# A nanobody against citrate lyase subunit gamma

The starting design was a 112-residue nanobody set against the helices, strands and loops on one side of citrate lyase subunit gamma, an acyl carrier protein from Negativicutes. Every structure and every verdict on binding here was predicted by computer, not measured.

Target: MELISKGRAGTLESGDICVVVEKCSDKGILIDLDSSVASLFGREIKAVITKTIQDLGFTSGVKVTATDKGALNCTIAARITAAVYRAAESTEFSWK

Starting nanobody: EVQLVESGGGLVQAGGSLRLSCVASGINYDLYLAAWYRQPPGNERDWVATIIGDETFYADSVKGRFTVSRDNAKNTLYLQMNSLEPEDTATYYCWDIDENIWGQGTLVTVSS

Predicted structure:
């Protein structure tokens, strides 16, 4: 499975996380996180994102932009998974 | 500010062992979410292992031969490499995933 576009999932509502997954030139998995609970849970959120991306078979060249409004770990994993599939299956190259 | 410095690389014969160290320098630093990658000569950087807290994950090619550990008191991540093979020849990099900081690398050469 190869990333060919941006994939977006989730919302900015309370208890959700909005994620964008895209191909990038970095050597690993780049995570740009903005979270309302970052001071307490930021590294846990990044850990869930990293583990989910790696479980899907991606270890490099991935950028995740995430805006978290207090999502549970299962929600984070689900949104990342959906975004990855959308990034791999999208035929649209123009999006935000 | 925060820097990662790898060490312990060198020349070793096939079947041998090496232990790599990745020392984090900086204020209030912890290697909670970190990884080892390697770059074989002329190739792209490949994932070797990831550590998340006390959990470790390995690429299939190194599973059973390599072990990641962390010493929080020394802010150091280790990669114990056993049963080394020529295909393990690479520059090994430590990566703090949380801070997105890479070390400068340490060269491991495995001769047949």
């Amino acid at each position: 499975m190869e990333l060919i576009s941006k994939g977006r999932a989730g919302t900015l509502e309370s208890g959700d996380i909005c994620v964008v997954v895209e191909k990038c030139s970095d050597k690993g998995i780049l995570i740009d996180l903005d979270s309302s609970v970052a001071s307490l849970f930021g590294r846990e959120i990044k850990a869930v994102i990293t583990k989910t991306i790696q479980d899907l078979g991606f270890t490099s060249g991935v950028k995740v932009t995430a805006t978290d409004k207090g999502a549970l770990n299962c929600t984070i994993a689900a949104r990342i998974t959906a975004a990855v599939y959308r990034a791999a299956e999208s035929t649209e190259f123009s999006w935000k | 500010e925060v820097q990662l410095v790898e060490s312990g690389g060198g020349l070793v014969q096939a079947g041998g062992s090496l232990r790599l160290s990745c020392v984090a320098s900086g204020i209030n630093y912890d290697l909670y979410l970190a990884a080892w990658y390697r770059q074989p000569p002329g190739n792209e950087r490949d994932w070797v292992a990831t550590i998340i807290g006390d959990e470790t994950f390995y690429a299939d090619s190194v599973k059973g031969r390599f072990t990641v550990s962390r010493d929080n008191a020394k802010n150091t991540l280790y990669l114990q490499m056993n049963s080394l093979e020529p295909e393990d020849t690479a520059t090994y990099y430590c990566w703090d995933i949380d801070e997105n900081i890479w070390g400068q690398g340490t060269l491991v050469t495995v001769s047949s």

Numbering runs sequentially along each chain, not by an antibody scheme.

In CDR1, binder D30 formed a salt bridge with target R43, binder Y32 leaned on the same arginine, and binder L33 lay against target K46, A47 and T50. In CDR2, binder T50 hydrogen-bonded to target Q54, and binder F57 rested on target K51. From CDR3, W95, D98 and N100 met target G28, I29, L30 and K46. Framework residues Y37, R45, W47 and W102 extended the interface across target K27, Q54 and T59.

Each mutant was compared with the current lead, initially this design. All swaps were in the binder.

## T50N + I97N + N100Y

Binder T50 had bonded to target Q54, I97 had grazed target I29 and T50, and N100 had rested on target L30. The triple mutant was predicted to bind far worse. N50 and N97 kept similar contacts, while Y100 added hydrogen bonds to target K46 and the I31 backbone. These contacts did not explain the loss.

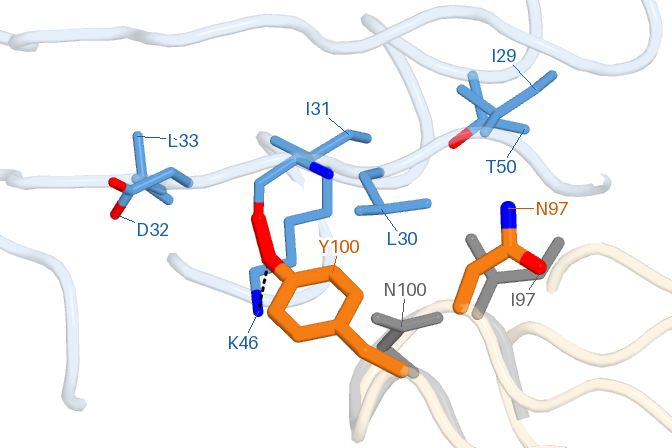
N100Y and I97N near target I29, L30, I31, K46 and T50, with old side chains gray, new ones orange and target residues blue. Each close-up shows one of several predicted models, with close polar atoms joined by dashes; the text goes by what most predictions agree on, which may be fewer bonds.

## I97Q + D98L

These swaps replaced the lightly engaged I97 and its neighbor D98, which held target K46 through a salt bridge and a backbone hydrogen bond. Predicted binding was about the same. Q97 hydrogen-bonded to target T50 and the I29 backbone, and L98 lay against target R43 and K46. The new contacts may have offset the lost ones.

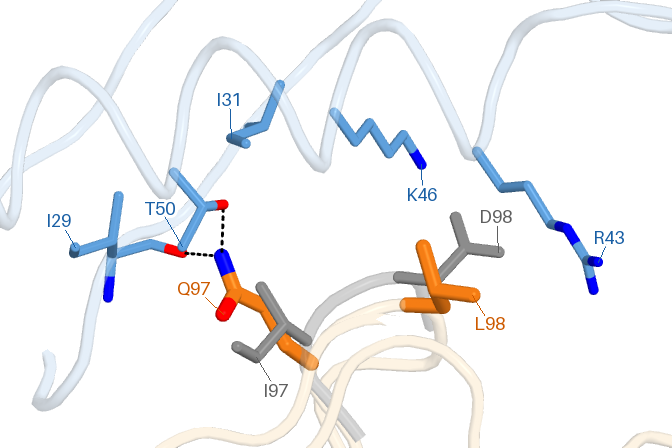
I97Q and D98L beside target I29, I31, R43, K46 and T50.

## L33F + F57D

Binder L33 had nestled against target K46, A47 and T50, and F57 against target K51. With both swapped, the nanobody was predicted to bind far worse. It could not be placed reliably on the target. A ring at position 33 may have crowded the helix, but neither swap was tested alone.

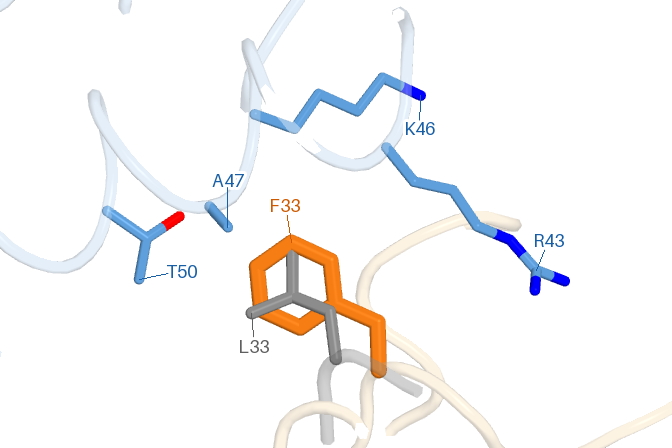
L33F with target R43, K46, A47 and T50.

## I97A

Alanine shortened a side chain that had only brushed target I29 and T50. This mutant was predicted to bind far worse. A97 made no lasting contact, a small change for so large an effect. Isoleucine may have supported the shape of CDR3 or filled space that a methyl group could not.

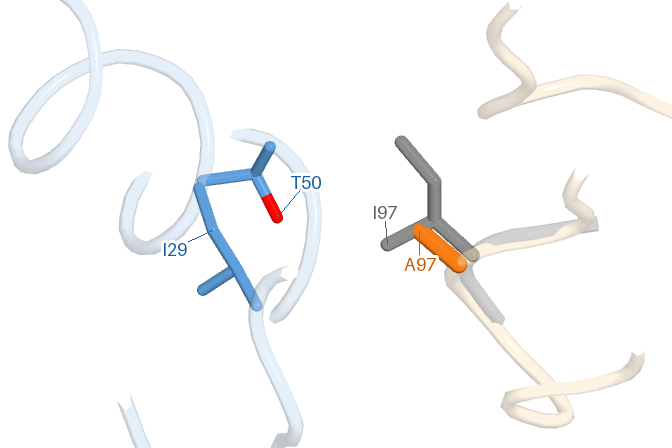
I97A near target I29 and T50.

## L33Y + N100Y

Tyrosines replaced binder L33, on the target helix at K46, A47 and T50, and binder N100, on target L30. The prediction was for far worse binding, and no dependable bound arrangement emerged. Crowding at position 33 was again plausible, although N100Y had also appeared in an earlier poor mutant.

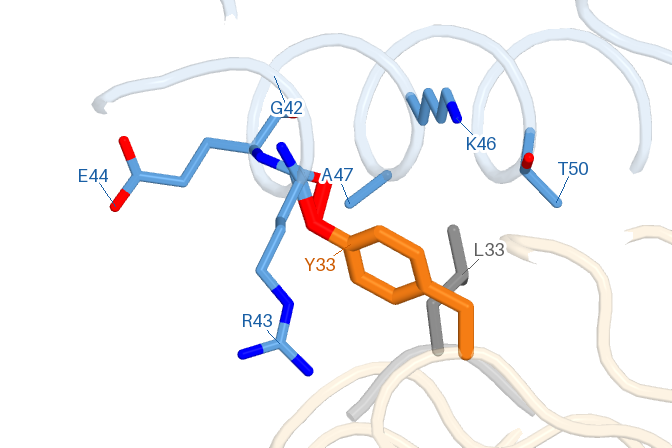
L33Y among target residues including R43, K46, A47 and T50.

## L31F + F57R + N100D

Binder L31 had no stable partner, F57 touched target K51, and N100 touched target L30. This combination was predicted to bind better and became the current lead.

R57 still lay along target K51, but added hydrogen bonds to its backbone and to target Q54, plus a salt bridge with target D55. Binder E55 also paired with target K51. F31 stayed unengaged, and D100 sat near the like charge of target D26. Arginine, with a long stem for packing and a charged tip, seemed the likeliest contributor, though its effect was not isolated.

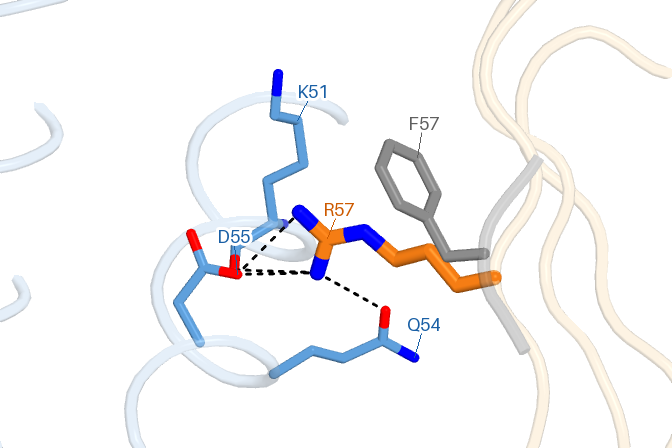
F57R beside target K51, Q54 and D55.

## D98N + D100N

Two CDR3 acids became neutral amides. D98 had touched target R43 and formed a salt bridge with target K46, while D100 had been close to target D26. The mutant was predicted to bind better, and both swaps were carried forward.

N98 gave up the salt bridge but kept the contact with target R43 and its backbone hydrogen bond to target K46. The restored N100 settled on target L30. Relief of repulsion from target D26 could explain the gain, although either swap might have contributed.

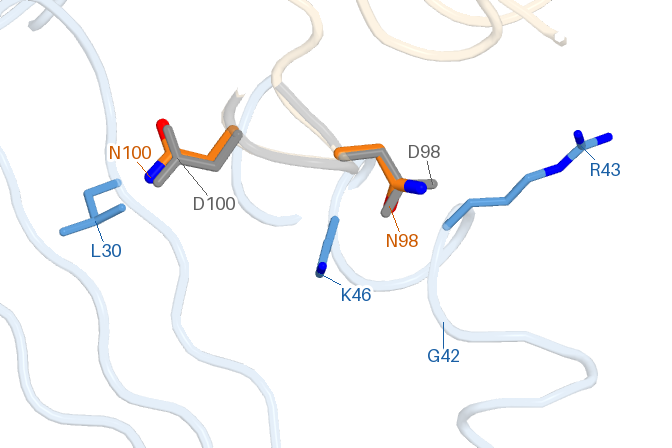
D98N and D100N with target L30, G42, R43 and K46.

## W95Y

Binder W95 had lain across target G28 and I29, where a loop entered a strand. With tyrosine there, the nanobody was predicted to bind better, making this the current lead.

Y95 stayed on target G28 and hydrogen-bonded to the backbone of target I29. Binder W102 also reached target G28, and binder T50 packed against target Q54. The smaller ring, with its hydroxyl, probably suited this stretch of backbone more closely.

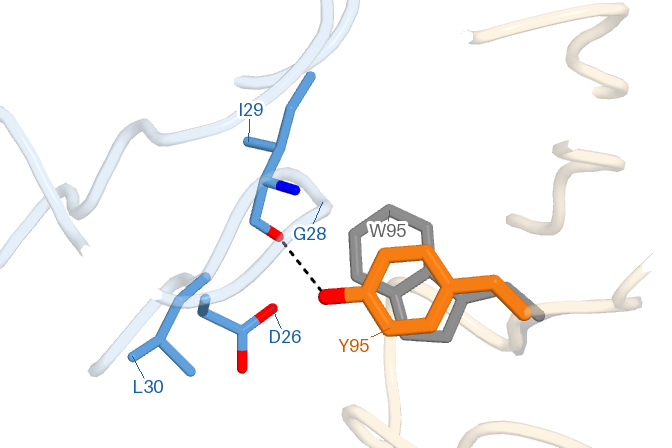
W95Y near target D26, G28, I29 and L30.

## L33F + Y95P

Binder L33 had covered target K46, A47 and T50, while Y95 had engaged target G28 and I29. Changing both gave a mutant predicted to bind far worse. F33 retained only target T50, and P95 lost steady contact. New interactions, including a salt bridge from binder E44 to target K27, apparently could not compensate. Proline may also have distorted the binder's backbone.

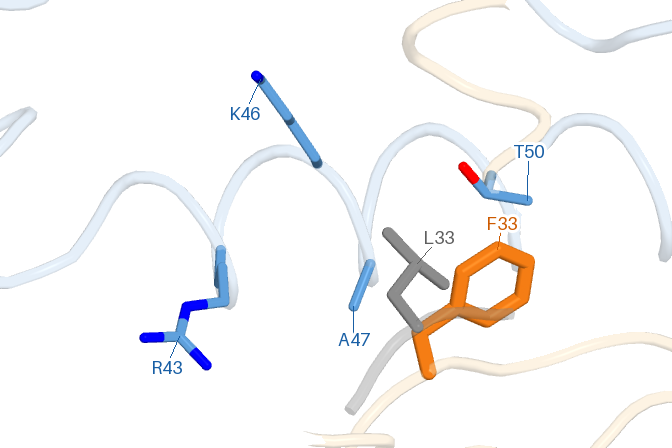
L33F beside target R43, K46, A47 and T50.

## L33M

Flexible methionine replaced the branched leucine that sat on target K46, A47 and T50. It was predicted to bind worse. M33 reached the same residues, but contacts shifted elsewhere: binder W47 left target Q54, and binder N98 left target R43. This single swap suggested that leucine's shape mattered as well as its hydrophobicity.

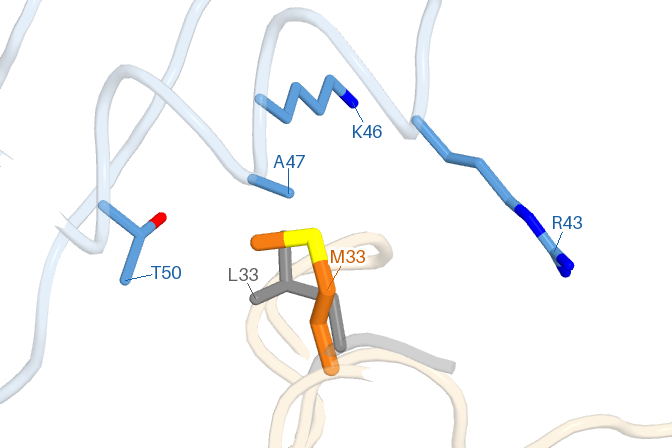
L33M with target R43, K46, A47 and T50.

## Y95W + N98E + N100D

In the current lead, Y95 bonded to the backbone of target I29, N98 met target R43 and K46, and N100 touched target L30. The mutant was predicted to bind worse. E98 gained a salt bridge with target R43, but W95 lacked tyrosine's hydrogen bond and D100 again approached target D26. Those costs probably outweighed any benefit from the new charge pair.

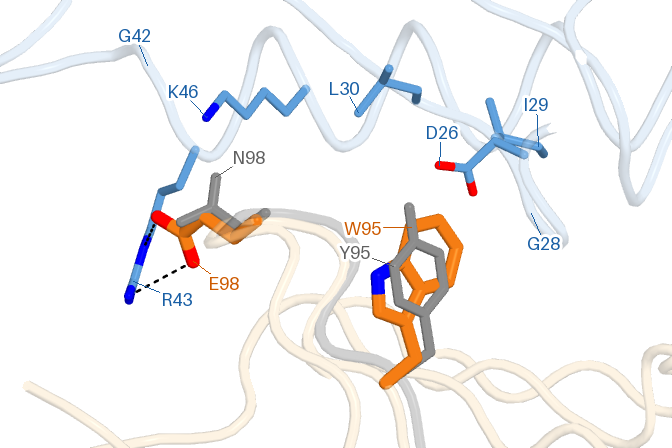
Y95W and N98E near target residues including G28, I29, R43 and K46.

## R57L + N98D

Binder R57 had held target K51 and D55, and N98 had contacted target R43 and K46. Worse binding was predicted for this pair. L57 only skimmed the helix, while D98 recovered its salt bridge with target K46. Reduced contact at position 57 was a plausible cause, though the returning acid could have shared responsibility.

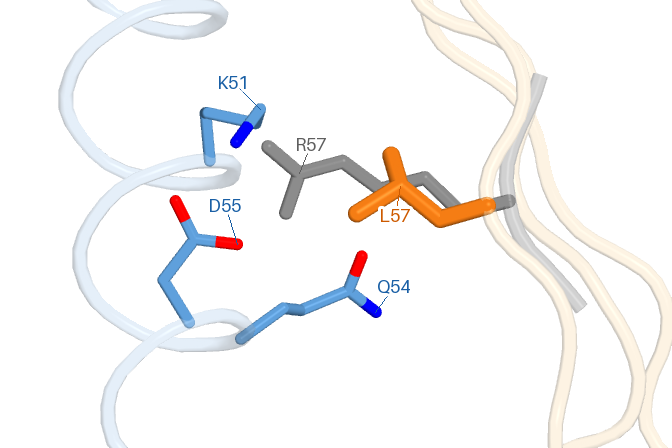
R57L beside target K51, Q54 and D55.

## R57F + Y95W

Two starting residues returned, replacing R57 on target K51 and D55, and Y95 on target G28 and I29. The result was predicted to bind worse. Both rings packed but made no polar contacts, and binder E55 lost its pairing with target K51. The earlier single swap at position 95 implicated tryptophan, leaving phenylalanine's share uncertain.

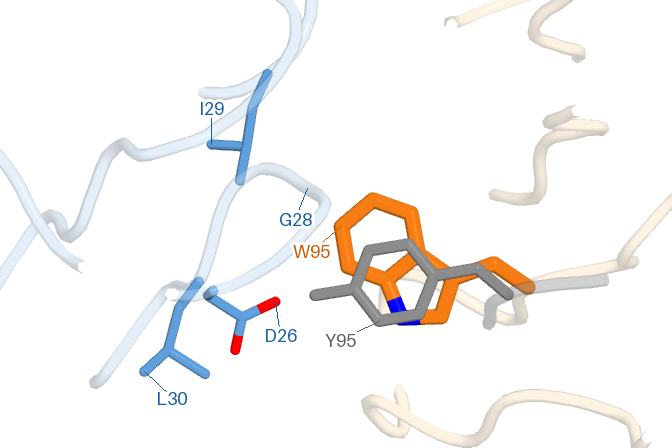
Y95W with target D26, G28, I29 and L30.

## R57W

Tryptophan took the place of the arginine that lay along target K51 and paired with target D55. Predicted binding hardly changed, and R57 stayed. W57 packed against target K51, while the salt bridges from binder positions 55 and 57 disappeared. Those bridges therefore seemed dispensable, perhaps because a broad ring could compensate through packing.

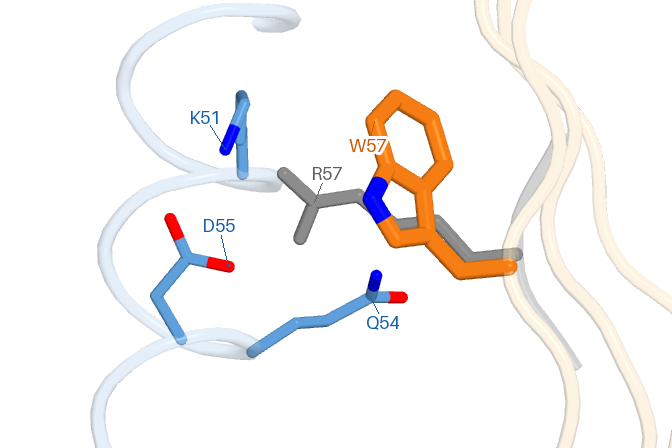
R57W near target K51, Q54 and D55.

## R57K

Lysine preserved the positive charge with which R57 had met target D55, next to its contact with target K51. This mutant was predicted to bind about as well as the current lead. K57 kept that salt bridge and hydrogen-bonded to the backbone of target Q54, though binder E55 lost target K51. Another long, basic side chain appeared sufficient.

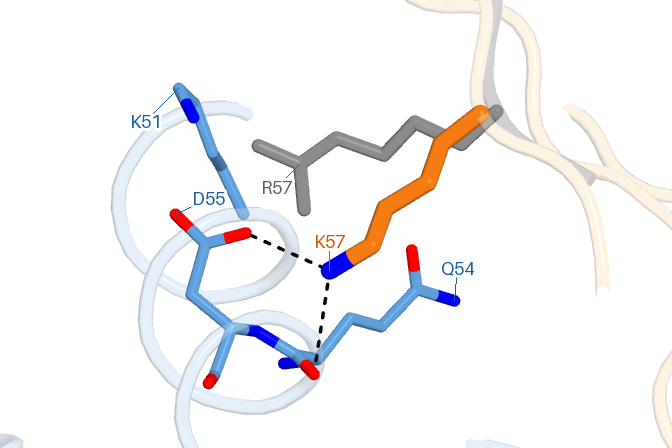
R57K with target K51, Q54 and D55.

## Y32R + T50D + R57K

Binder Y32 had leaned on target R43, binder T50 had engaged target Q54, and R57 had spanned target K51 and D55. Together, the swaps were predicted to make binding far worse.

R32 found no steady partner, D50 kept the hydrogen bond but not the packing, and K57 only grazed the helix. Binder L33 also lost target T50. Since R57K alone had been tolerated, suspicion fell on the other swaps: R32 may have been repelled by target R43, and D50 may have been costly to bury.

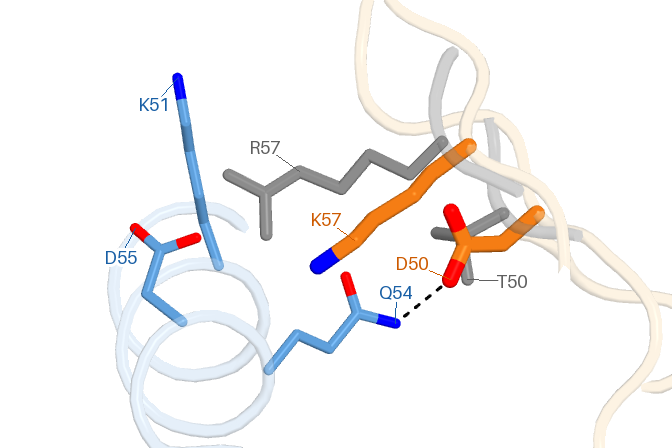
R57K and T50D beside target K51, Q54 and D55.

## Y95W + N98E + E99D

Binder Y95 had contacted target G28 and I29, N98 had met target R43 and K46, and E99 had no regular partner. This mutant was predicted to bind worse. W95 lost the hydrogen bond to target I29, E98 paired with target R43, and D99 remained unengaged. Again, an added salt bridge did not appear to make up for tryptophan's return.

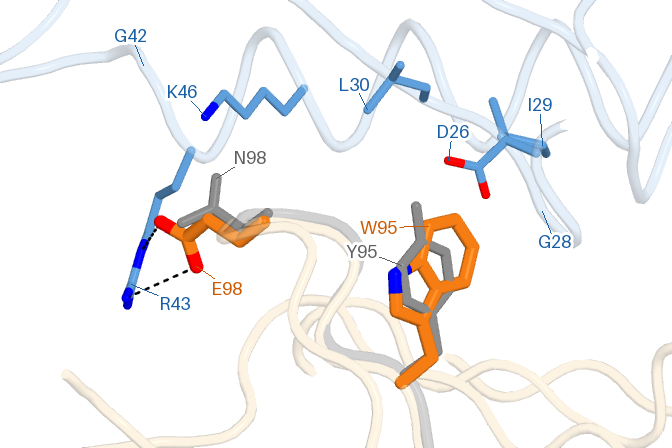
Y95W and N98E among target residues including G28, I29, R43 and K46.

## Y95H

Histidine replaced the tyrosine that rested on target G28 and bonded to the backbone of target I29. The prediction was essentially unchanged, and Y95 was retained. H95 only brushed target I29, while binder R57 regained a hydrogen bond to target Q54. Tyrosine's advantage over tryptophan may thus have reflected its size and polarity more than one particular bond.

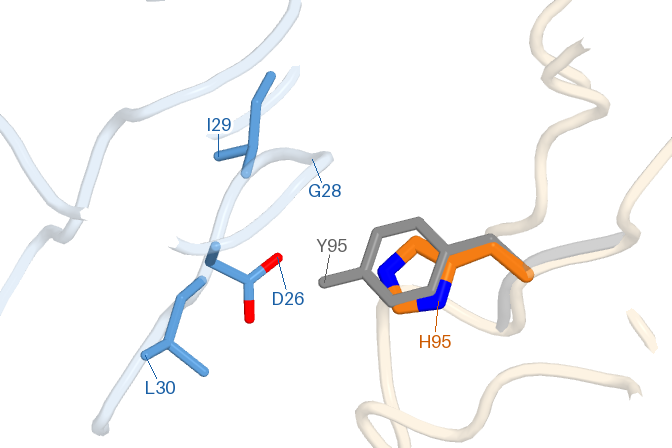
Y95H near target D26, G28, I29 and L30.

## I97T

Binder I97 had made glancing contact with target I29, I31 and T50. With threonine there, the nanobody was predicted to bind about equally well, so the current lead stood. T97 still grazed target I29 and T50. Threonine branches near the backbone as isoleucine does, and may have preserved support that alanine could not.

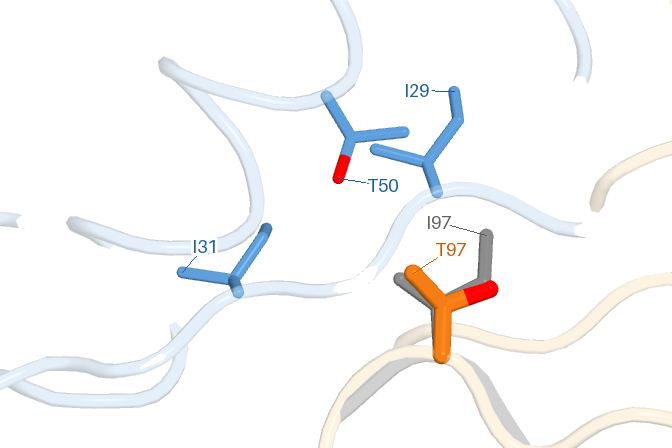
I97T beside target I29, I31 and T50.

## The final design: L31F + F57R + W95Y + D98N

The best design was the lead established by W95Y. It was predicted to bind far better than the start, with a confidently modelled interface.

Final nanobody: EVQLVESGGGLVQAGGSLRLSCVASGINYDFYLAAWYRQPPGNERDWVATIIGDETRYADSVKGRFTVSRDNAKNTLYLQMNSLEPEDTATYYCYDINENIWGQGTLVTVSS

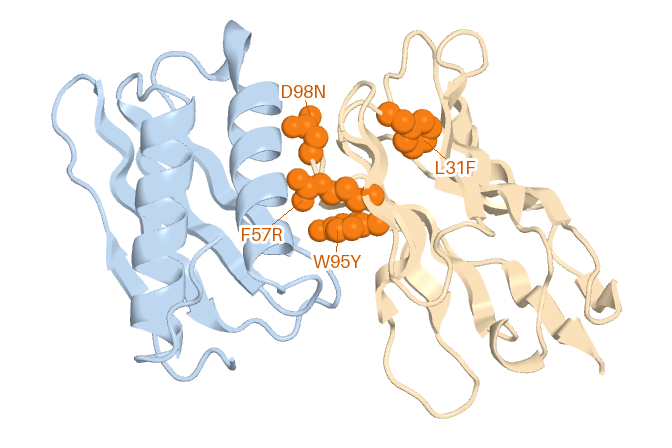
The final complex, with the target pale blue, the binder pale orange and side chains that differ from the start as orange spheres.

## What this target wanted from a binder

Along the target helix, the predictions favored leucine at binder position 33, against target K46, A47 and T50. Position 57 suited a long basic residue reaching target D55, or tryptophan lying on target K51. The best design also kept binder D30 and Y32 on target R43, binder T50 on target Q54, and the framework contacts with target K27 and T59. F31 was carried along without evidence of a contribution.

In CDR3, the predictions favored tyrosine or histidine over tryptophan at position 95, beside target G28 and I29. Position 97 accepted isoleucine or threonine, and glutamine alongside D98L. Neutral asparagines at 98 and 100 were preferred to a pair of aspartates.

The clearest choices to avoid were alanine at 97 and methionine at 33. Combined swaps also cautioned against rings at 33, proline at 95, Y32R with T50D, and an acid near target D26. Although the target helix offered several basic residues, extra salt bridges did not reliably improve predicted binding, and side-chain fit appeared to matter at least as much.